Side-chain replacements in a minibinder directed at a PqqD family protein

The target was a PqqD family protein with the sequence: MNLEELAGSFPVRLPVWWGRRGAPGPHPELEGVTGRFVVIRHPKKFKRFEGVLAKIMRAPKELRRPLDDMNSLLWELCDGSRTFEEICALLDSTFHERIAPVKDRTAAAITRLNQLGLIGLSHKQFDGEWESGPGIDPSGELEAPDEKLNLDWD

The starting design was a minibinder of 70 residues: SEEQRDINEEAMLRYQFAEAYIREGRFKAGIAMLKEILKDPDLSPAVRQATRELIAFAERVKKERFENNQ

A model of the two together, with the target as the first chain:
């Protein structure tokens, strides 16, 4: 993705398991934003049904993807309610020189998260019908995150 | 053209949400969202076909998990 594609867009977390850990850090005083470190659950890959039965494939273990402090705040801000420009302004006011140049650095981070299938872009504000919060409440078939990860669930 | 672009962009976002639901094992939610995408008569053929293929994949994986849990 480039800056033209991101301009005026609303980055939105996809409905994946994630949680928070550690003490609260610097953050804007906004609902749903804590400044804690974010850990994203890396979902198990699906096996191909018949083509794989003739091979023993190691199923990858569930992986946890920890984010640093700047990407953790970015992740929390990407609830679909904020434009790319608003996100950049909040990151700049929090991290200053550490995230300079903020537009390029933020665009690169969003592009990487999008390539990983973790964030989408909306051309309008997200209406809130999709789950994008921490510790997605399982409806039926999802397993709770491993308690050993010491994640903070709402 | 802008209206057509908006339709397909919204459908692709919904497709991405459904794909994430399915990767997380939330088959009912993902499949239901994909079926709603297919109801749009103005959906491009490529997005329509990808949506149908993902439904078929998700139904197969859902059935396999049910059988393995028996």
């Amino acid at each position: 993705m480039n800056l033209e594609e991101l301009a005026g867009s609303f980055p939105v977390r996809l409905p994946v398991w994630w949680g928070r850990r550690g003490a609260p850090g610097p953050h804007p005083e906004l609902e749903g934003v804590t400044g804690r470190f974010v850990v994203i659950r890396h979902p198990k890959k699906f096996k191909r049904f018949e083509g794989v039965l003739a091979k023993i494939m190691r199923a990858p273990k569930e992986l946890r993807r920890p984010l640093d402090d700047m990407n953790s705040l970015l992740w929390e801000l990407c609830d679909g309610s904020r434009t790319f420009e608003e996100i950049c302004a909040l990151l700049d006011s929090t991290f200053h020189e550490r995230i300079a140049p903020v537009k390029d650095r933020t665009a690169a981070a969003i592009t990487r998260l999008n390539q990983l299938g973790l964030i989408g872009l909306s051309h309008k504000q997200f209406d809130g019908e999709w789950e994008s919060g921490p510790g997605i409440d399982p409806s039926g078939e999802l397993e709770a995150p491993d308690e050993k990860l010491n994640l903070d669930w709402d | 053209s802008e209206e057509q672009r908006d339709i397909n962009e919204e459908a692709m976002l919904r497709y991405q949400f459904a794909e994430a639901y399915i990767r997380e094992g939330r088959f009912k939610a993902g499949i239901a969202m994909l079926k709603e995408i297919l109801k749009d008569p103005d959906l491009s053929p490529a997005v329509r076909q990808a949506t149908r293929e993902l439904i078929a994949f998700a139904e197969r994986v859902k059935k396999e998990r049910f059988e393995n849990n028996q």

All structures and effects on binding reported here came from computation, not from experiment.

The replacement Glu24→Arg was judged a heavy loss for predicted binding. In the starting design, which served as the parent, Glu24 on the binder's first helix lay against target Val16 and formed a salt bridge with target Arg41. With arginine there, the binder could not be placed reliably, probably because an attraction had become a repulsion between positive charges.

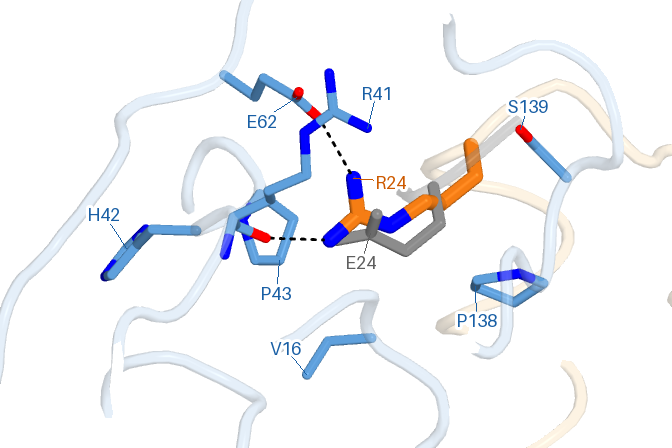
Glu24→Arg near target Val16, Arg41 and Pro43, with the old side chain in gray, the new one in orange and target residues in blue. These views use one predicted model apiece and draw its polar contacts as dashes; the text counts only contacts that most of the models share.

Phe17→His gave a far worse predicted binder. Phe17, also on the first helix, had rested against a hydrophobic patch made of target Val12, Leu14, Pro15, Phe126 and Trp130. Histidine retained a ring but yielded no dependable model of the complex, suggesting that its polar nitrogens were poorly suited to this surface.

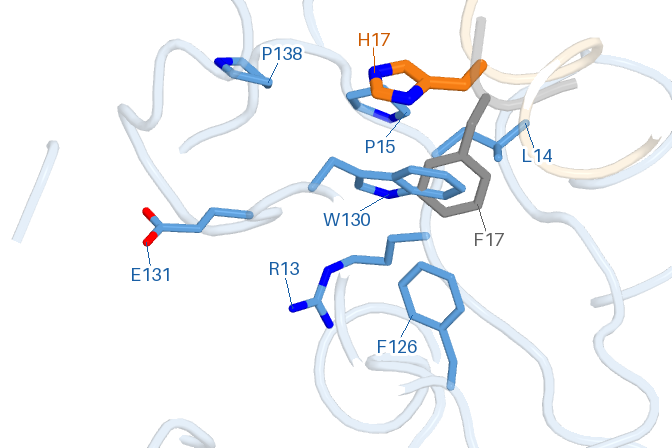
Phe17→His beside target Leu14, Pro15, Phe126 and Trp130.

For Glu24→Asn, computed binding went down. The shorter, neutral amide could not reproduce the salt bridge to target Arg41, and the binder's placement became uncertain. Asparagine presumably offered nothing in exchange for that interaction, although it cost less than reversing the charge had.

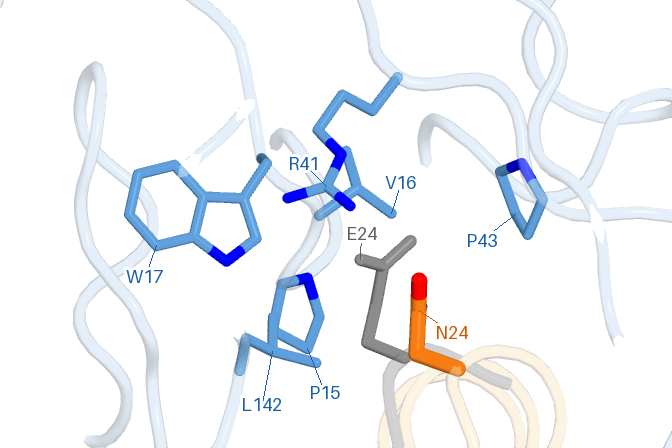
Glu24→Asn with target Val16, Trp17 and Arg41.

Swapping in Phe27→Trp left predicted binding about the same, and the parent was retained. Phe27, on the second helix, had touched target Phe46, whereas tryptophan lay against target Asp152 and hydrogen-bonded to its backbone. One contact may simply have compensated for the other.

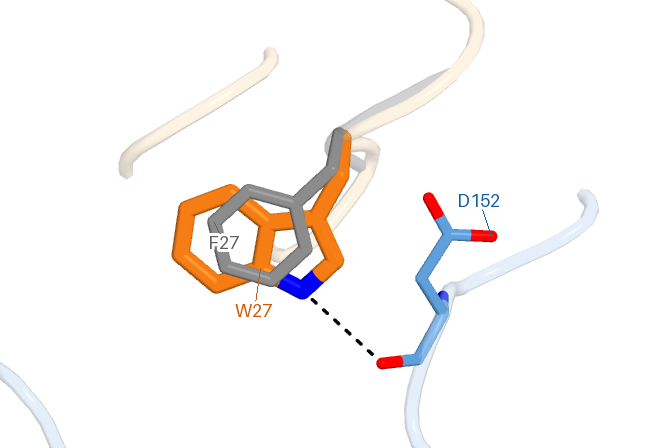
Phe27→Trp beside target Asp152, with the old binder superimposed on the new pose.

Set against the parent, the Leu13→Gln variant was far inferior in modelled binding. Leu13 had extended from the first helix onto the target strand formed by Gly120, Leu121 and Ser122. No reliable arrangement emerged with glutamine, plausibly because burying a polar amide there would strip it of water without supplying suitable partners.

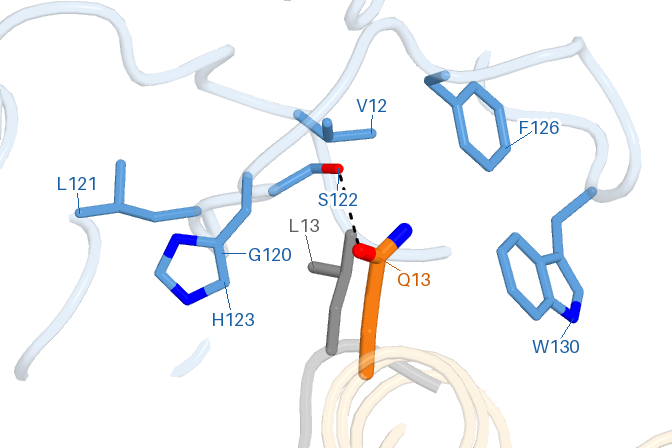
Leu13→Gln with target Gly120, Leu121 and Ser122.

Once Glu10→Pro was introduced, the design was predicted to bind more tightly, and it became the parent. Glu10, near the start of the first helix, had only grazed target His123 and Lys124, and proline made no persistent contact, so the contacts did not explain the gain. Proline is often tolerated in the first turn of a helix and may have stiffened the backbone.

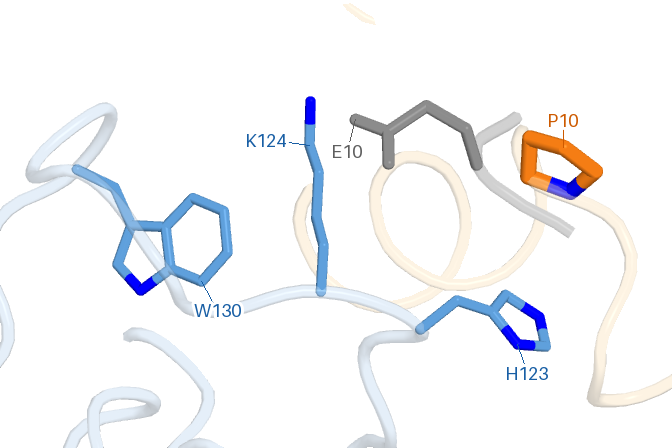
Glu10→Pro near target His123, Lys124 and Trp130.

Arg23→Leu counted as a large predicted loss against this new parent. Arg23, late in the first helix, had leaned on target Pro43; leucine kept that contact and also reached target Phe46. The added packing did not account for the outcome, which might instead reflect the loss of arginine's charge or hydrogen-bonding capacity.

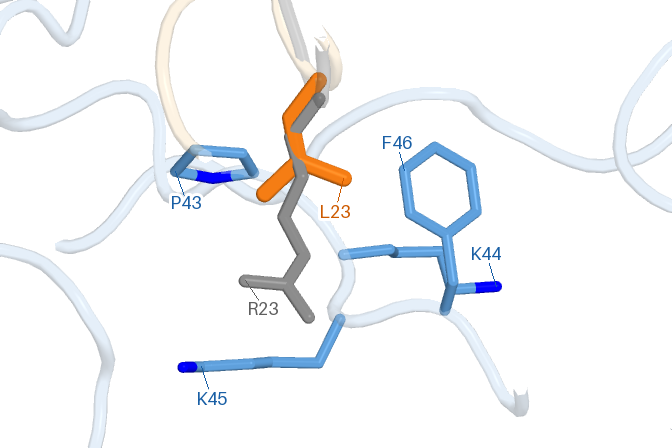
Arg23→Leu beside target Pro43 and Phe46.

Tyr21→Trp made a worse binder in the prediction. Both side chains met target Pro15 from the first helix, so the contacts offered no clear cause. The bulkier indole found no additional partner and may have fitted the proline ring less well.

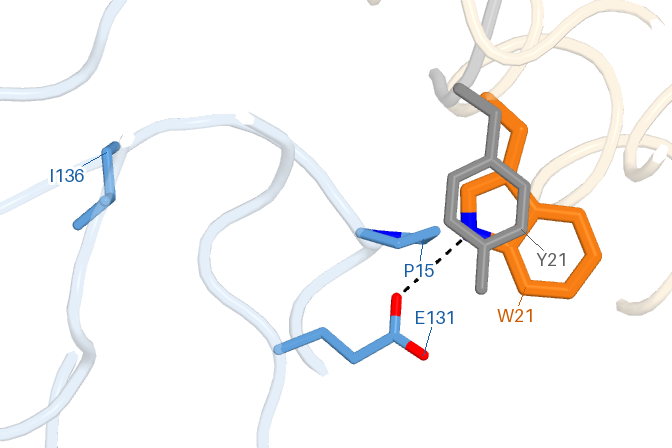
Tyr21→Trp with target Pro15, Glu131 and Ile136.

With Tyr21→Leu, expected binding fell. Leucine still touched target Pro15, but the binder shifted, bringing its Ile7 against target Glu5. Since both a larger ring and an aliphatic group had fared worse, the site appeared to prefer the particular shape or hydroxyl of tyrosine.

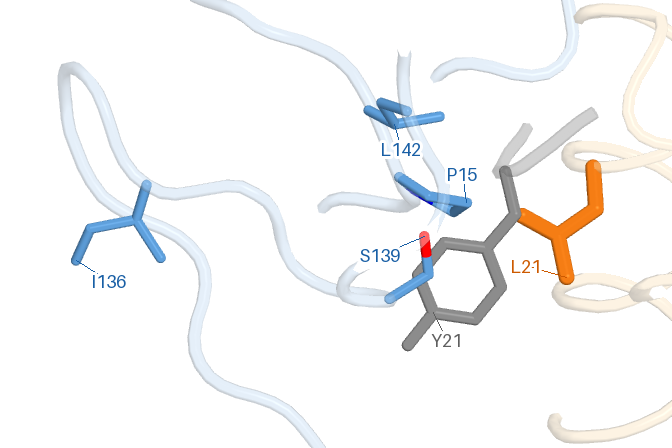
Tyr21→Leu near target Pro15, Ile136 and Leu142.

Putting in Arg26→Lys left a much weaker predicted binder. Arg26, in the loop after the first helix, had no lasting contact with the target, yet the lysine variant could not be positioned with confidence. Charge was conserved, and no lost contact explained the result; the guanidinium group may have helped to shape the loop.

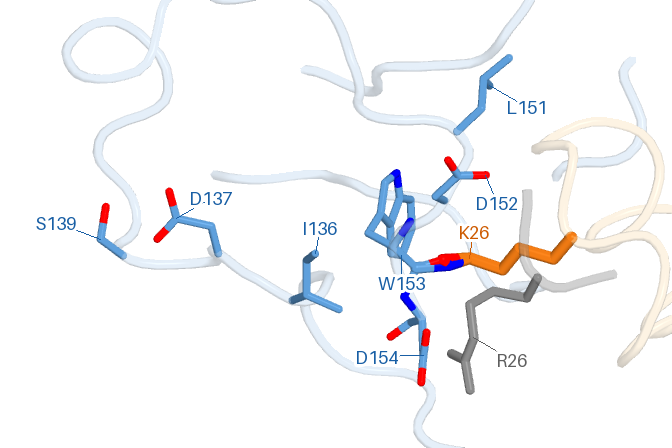
Arg26→Lys with target Asp137, Asp152 and Asp154.

The Glu64→Val variant proved inferior to the parent in computed binding. Neither residue at this third-helix position engaged the target consistently, although the binder moved and its Ile7 again met target Glu5. The cause was probably indirect, perhaps the lower helical propensity of valine.

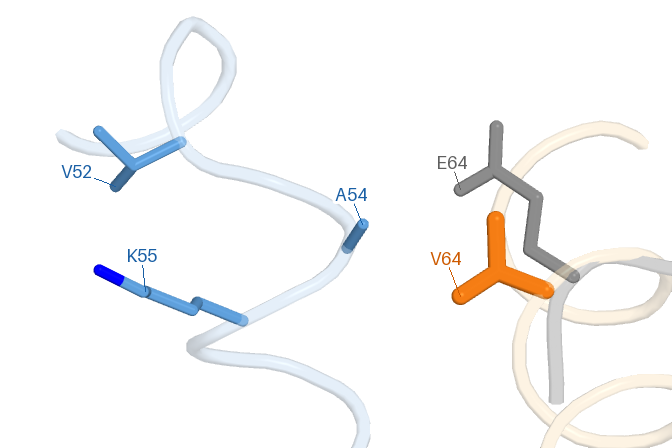
Glu64→Val near target Val52, Ala54 and Lys55.

After Phe57→Leu was introduced, modelled binding became far weaker. Phe57 on the third helix had packed against target Phe46, and with leucine the binding geometry was no longer well defined. Hydrophobicity alone seemed insufficient to replace a contact between two aromatic rings.

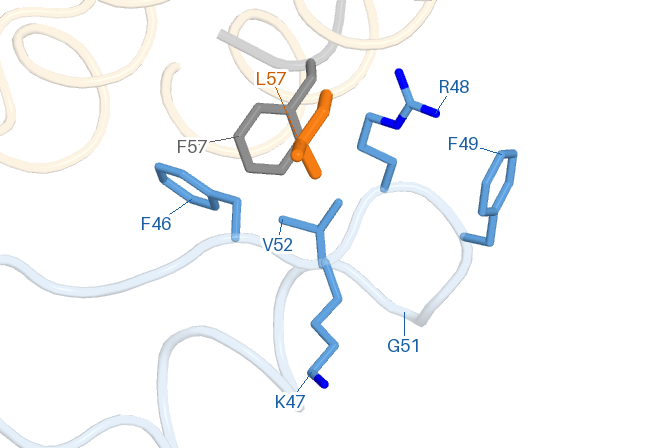
Phe57→Leu beside target Phe46, Phe49 and Val52.

Gln16→Ile was rated a major setback for predicted binding. Gln16 on the first helix had lain against target Leu14, whereas isoleucine touched target Pro15 in a different binding arrangement. Branching close to the backbone may have prevented the fit that the longer, more flexible glutamine allowed.

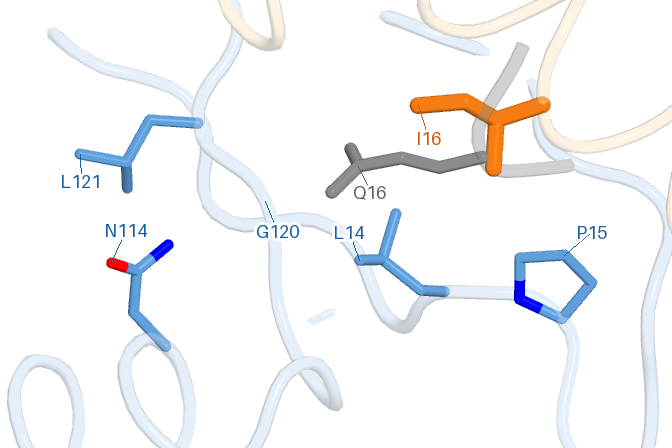
Gln16→Ile with target Leu14, Pro15 and Asn114.

Phe17→Gln produced a much poorer binder by computation. In the parent, Phe17 covered target Leu14, Pro15 and Trp130, while glutamine gave no trustworthy placement. Together with the histidine result, this suggested that the patch disfavored polar side chains.

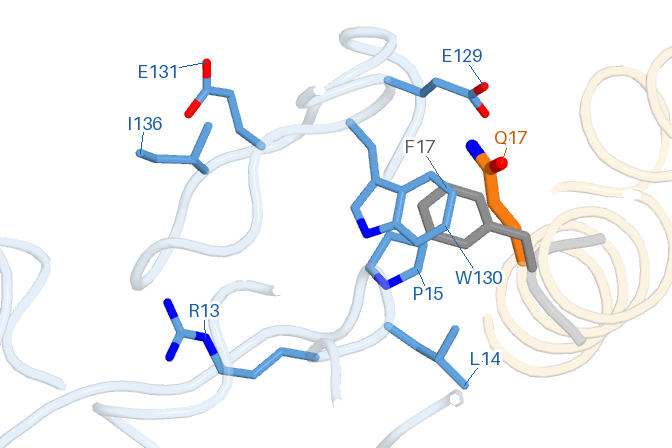
Phe17→Gln near target Leu14, Pro15 and Trp130.

For Phe17→Val, predicted binding went up, and the replacement was carried forward with Pro10. Valine kept the contacts with target Pro15 and Trp130 but not with Leu14. As the binder shifted, its Arg26 reached target Pro138, while its Leu13 and Gln16 drew away from target Val12 and Leu14, respectively. Position 17 thus seemed to need nonpolar character more than a ring, and the smaller group may have let the helix settle more favorably.

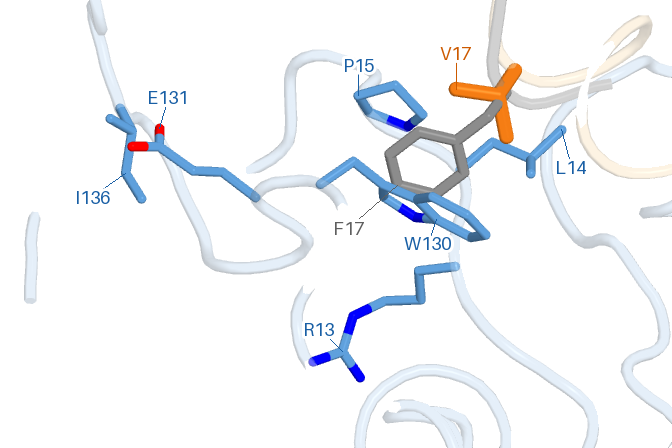
Phe17→Val with target Leu14, Pro15 and Trp130.

Swapping in Glu24→Tyr left a stronger predicted binder, which became the parent. Glutamate had touched target Val16 and Leu142 and paired with Arg41. Tyrosine instead packed against target Val16, Trp17, Arg41 and Pro43 and hydrogen-bonded to the Arg41 backbone. The binder also shifted, and its Asn8 gained a backbone hydrogen bond to target His123. Broader packing and new hydrogen bonds apparently outweighed the lost salt bridge, a compensation that neither asparagine nor arginine had provided.

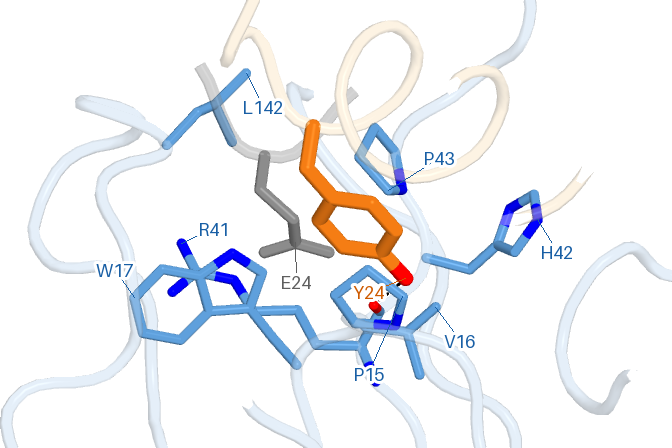
Glu24→Tyr beside target Val16, Trp17, Arg41 and Pro43.

Compared with that parent, the Ala29→Glu variant was essentially indistinguishable in modelled binding and was not kept. Neither side chain at this second-helix position held a contact with the target, which may explain the tolerance. A shift brought binder Phe57 against target Val52 without evident benefit.

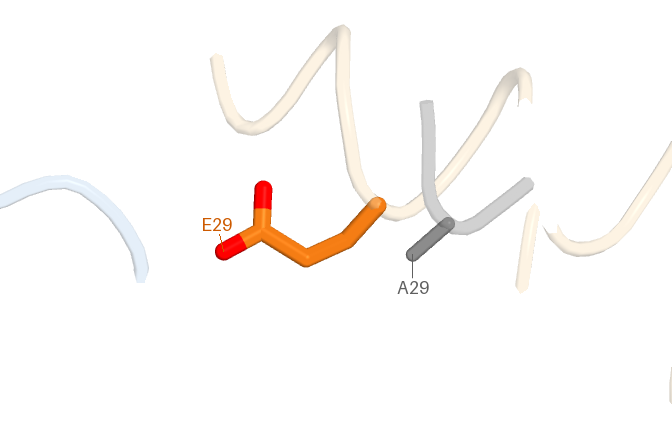
Ala29→Glu, with no target residue near enough to be drawn.

The best design overall combined Glu10→Pro, Phe17→Val and Glu24→Tyr. It had a confidently modelled interface and was predicted to bind far better than the starting design. Its sequence was: SEEQRDINEPAMLRYQVAEAYIRYGRFKAGIAMLKEILKDPDLSPAVRQATRELIAFAERVKKERFENNQ

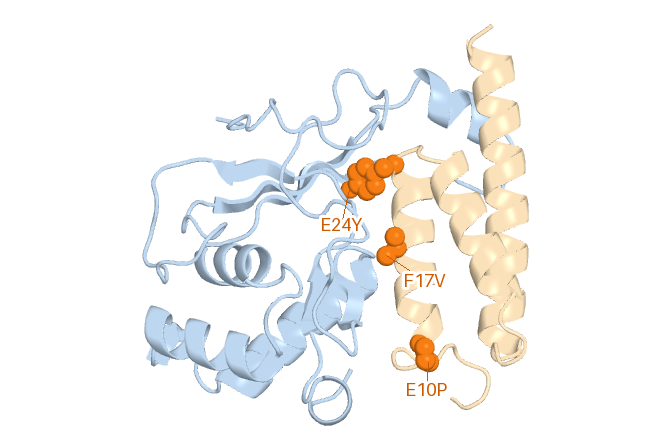
The final complex, with the target in pale blue, the binder in pale orange and side chains that differ from the starting design as orange spheres.

Taken together, the predictions favored an interface carried mainly by the binder's first helix. Position 13 was best served by a hydrophobic side chain, leucine, against the target strand from Gly120 to Ser122, and position 17 by a compact nonpolar one, valine, against target Pro15 and Trp130. Binder Ala20 and Tyr21 completed the packing around that proline, with tyrosine preferred to tryptophan or leucine. At position 24, a tyrosine able both to pack broadly and to bond with the backbone of target Arg41 was favored over a salt bridge. The predictions also supported keeping binder Gln16 beside target Leu14, and binder Arg23, which in the final model touched target Pro43 and hydrogen-bonded to the backbone of Gly117. Proline was preferred to glutamate at binder position 10, despite making no steady contact.

The changes that the predictions disfavored were polar groups at binder positions 13 and 17, a positive charge or short amide at 24, and branched aliphatic residues in place of Gln16, Arg23 or Phe57. They also argued for retaining binder Arg26 and Glu64, where replacement lowered computed binding even though neither residue had held a contact with the target in the parent concerned.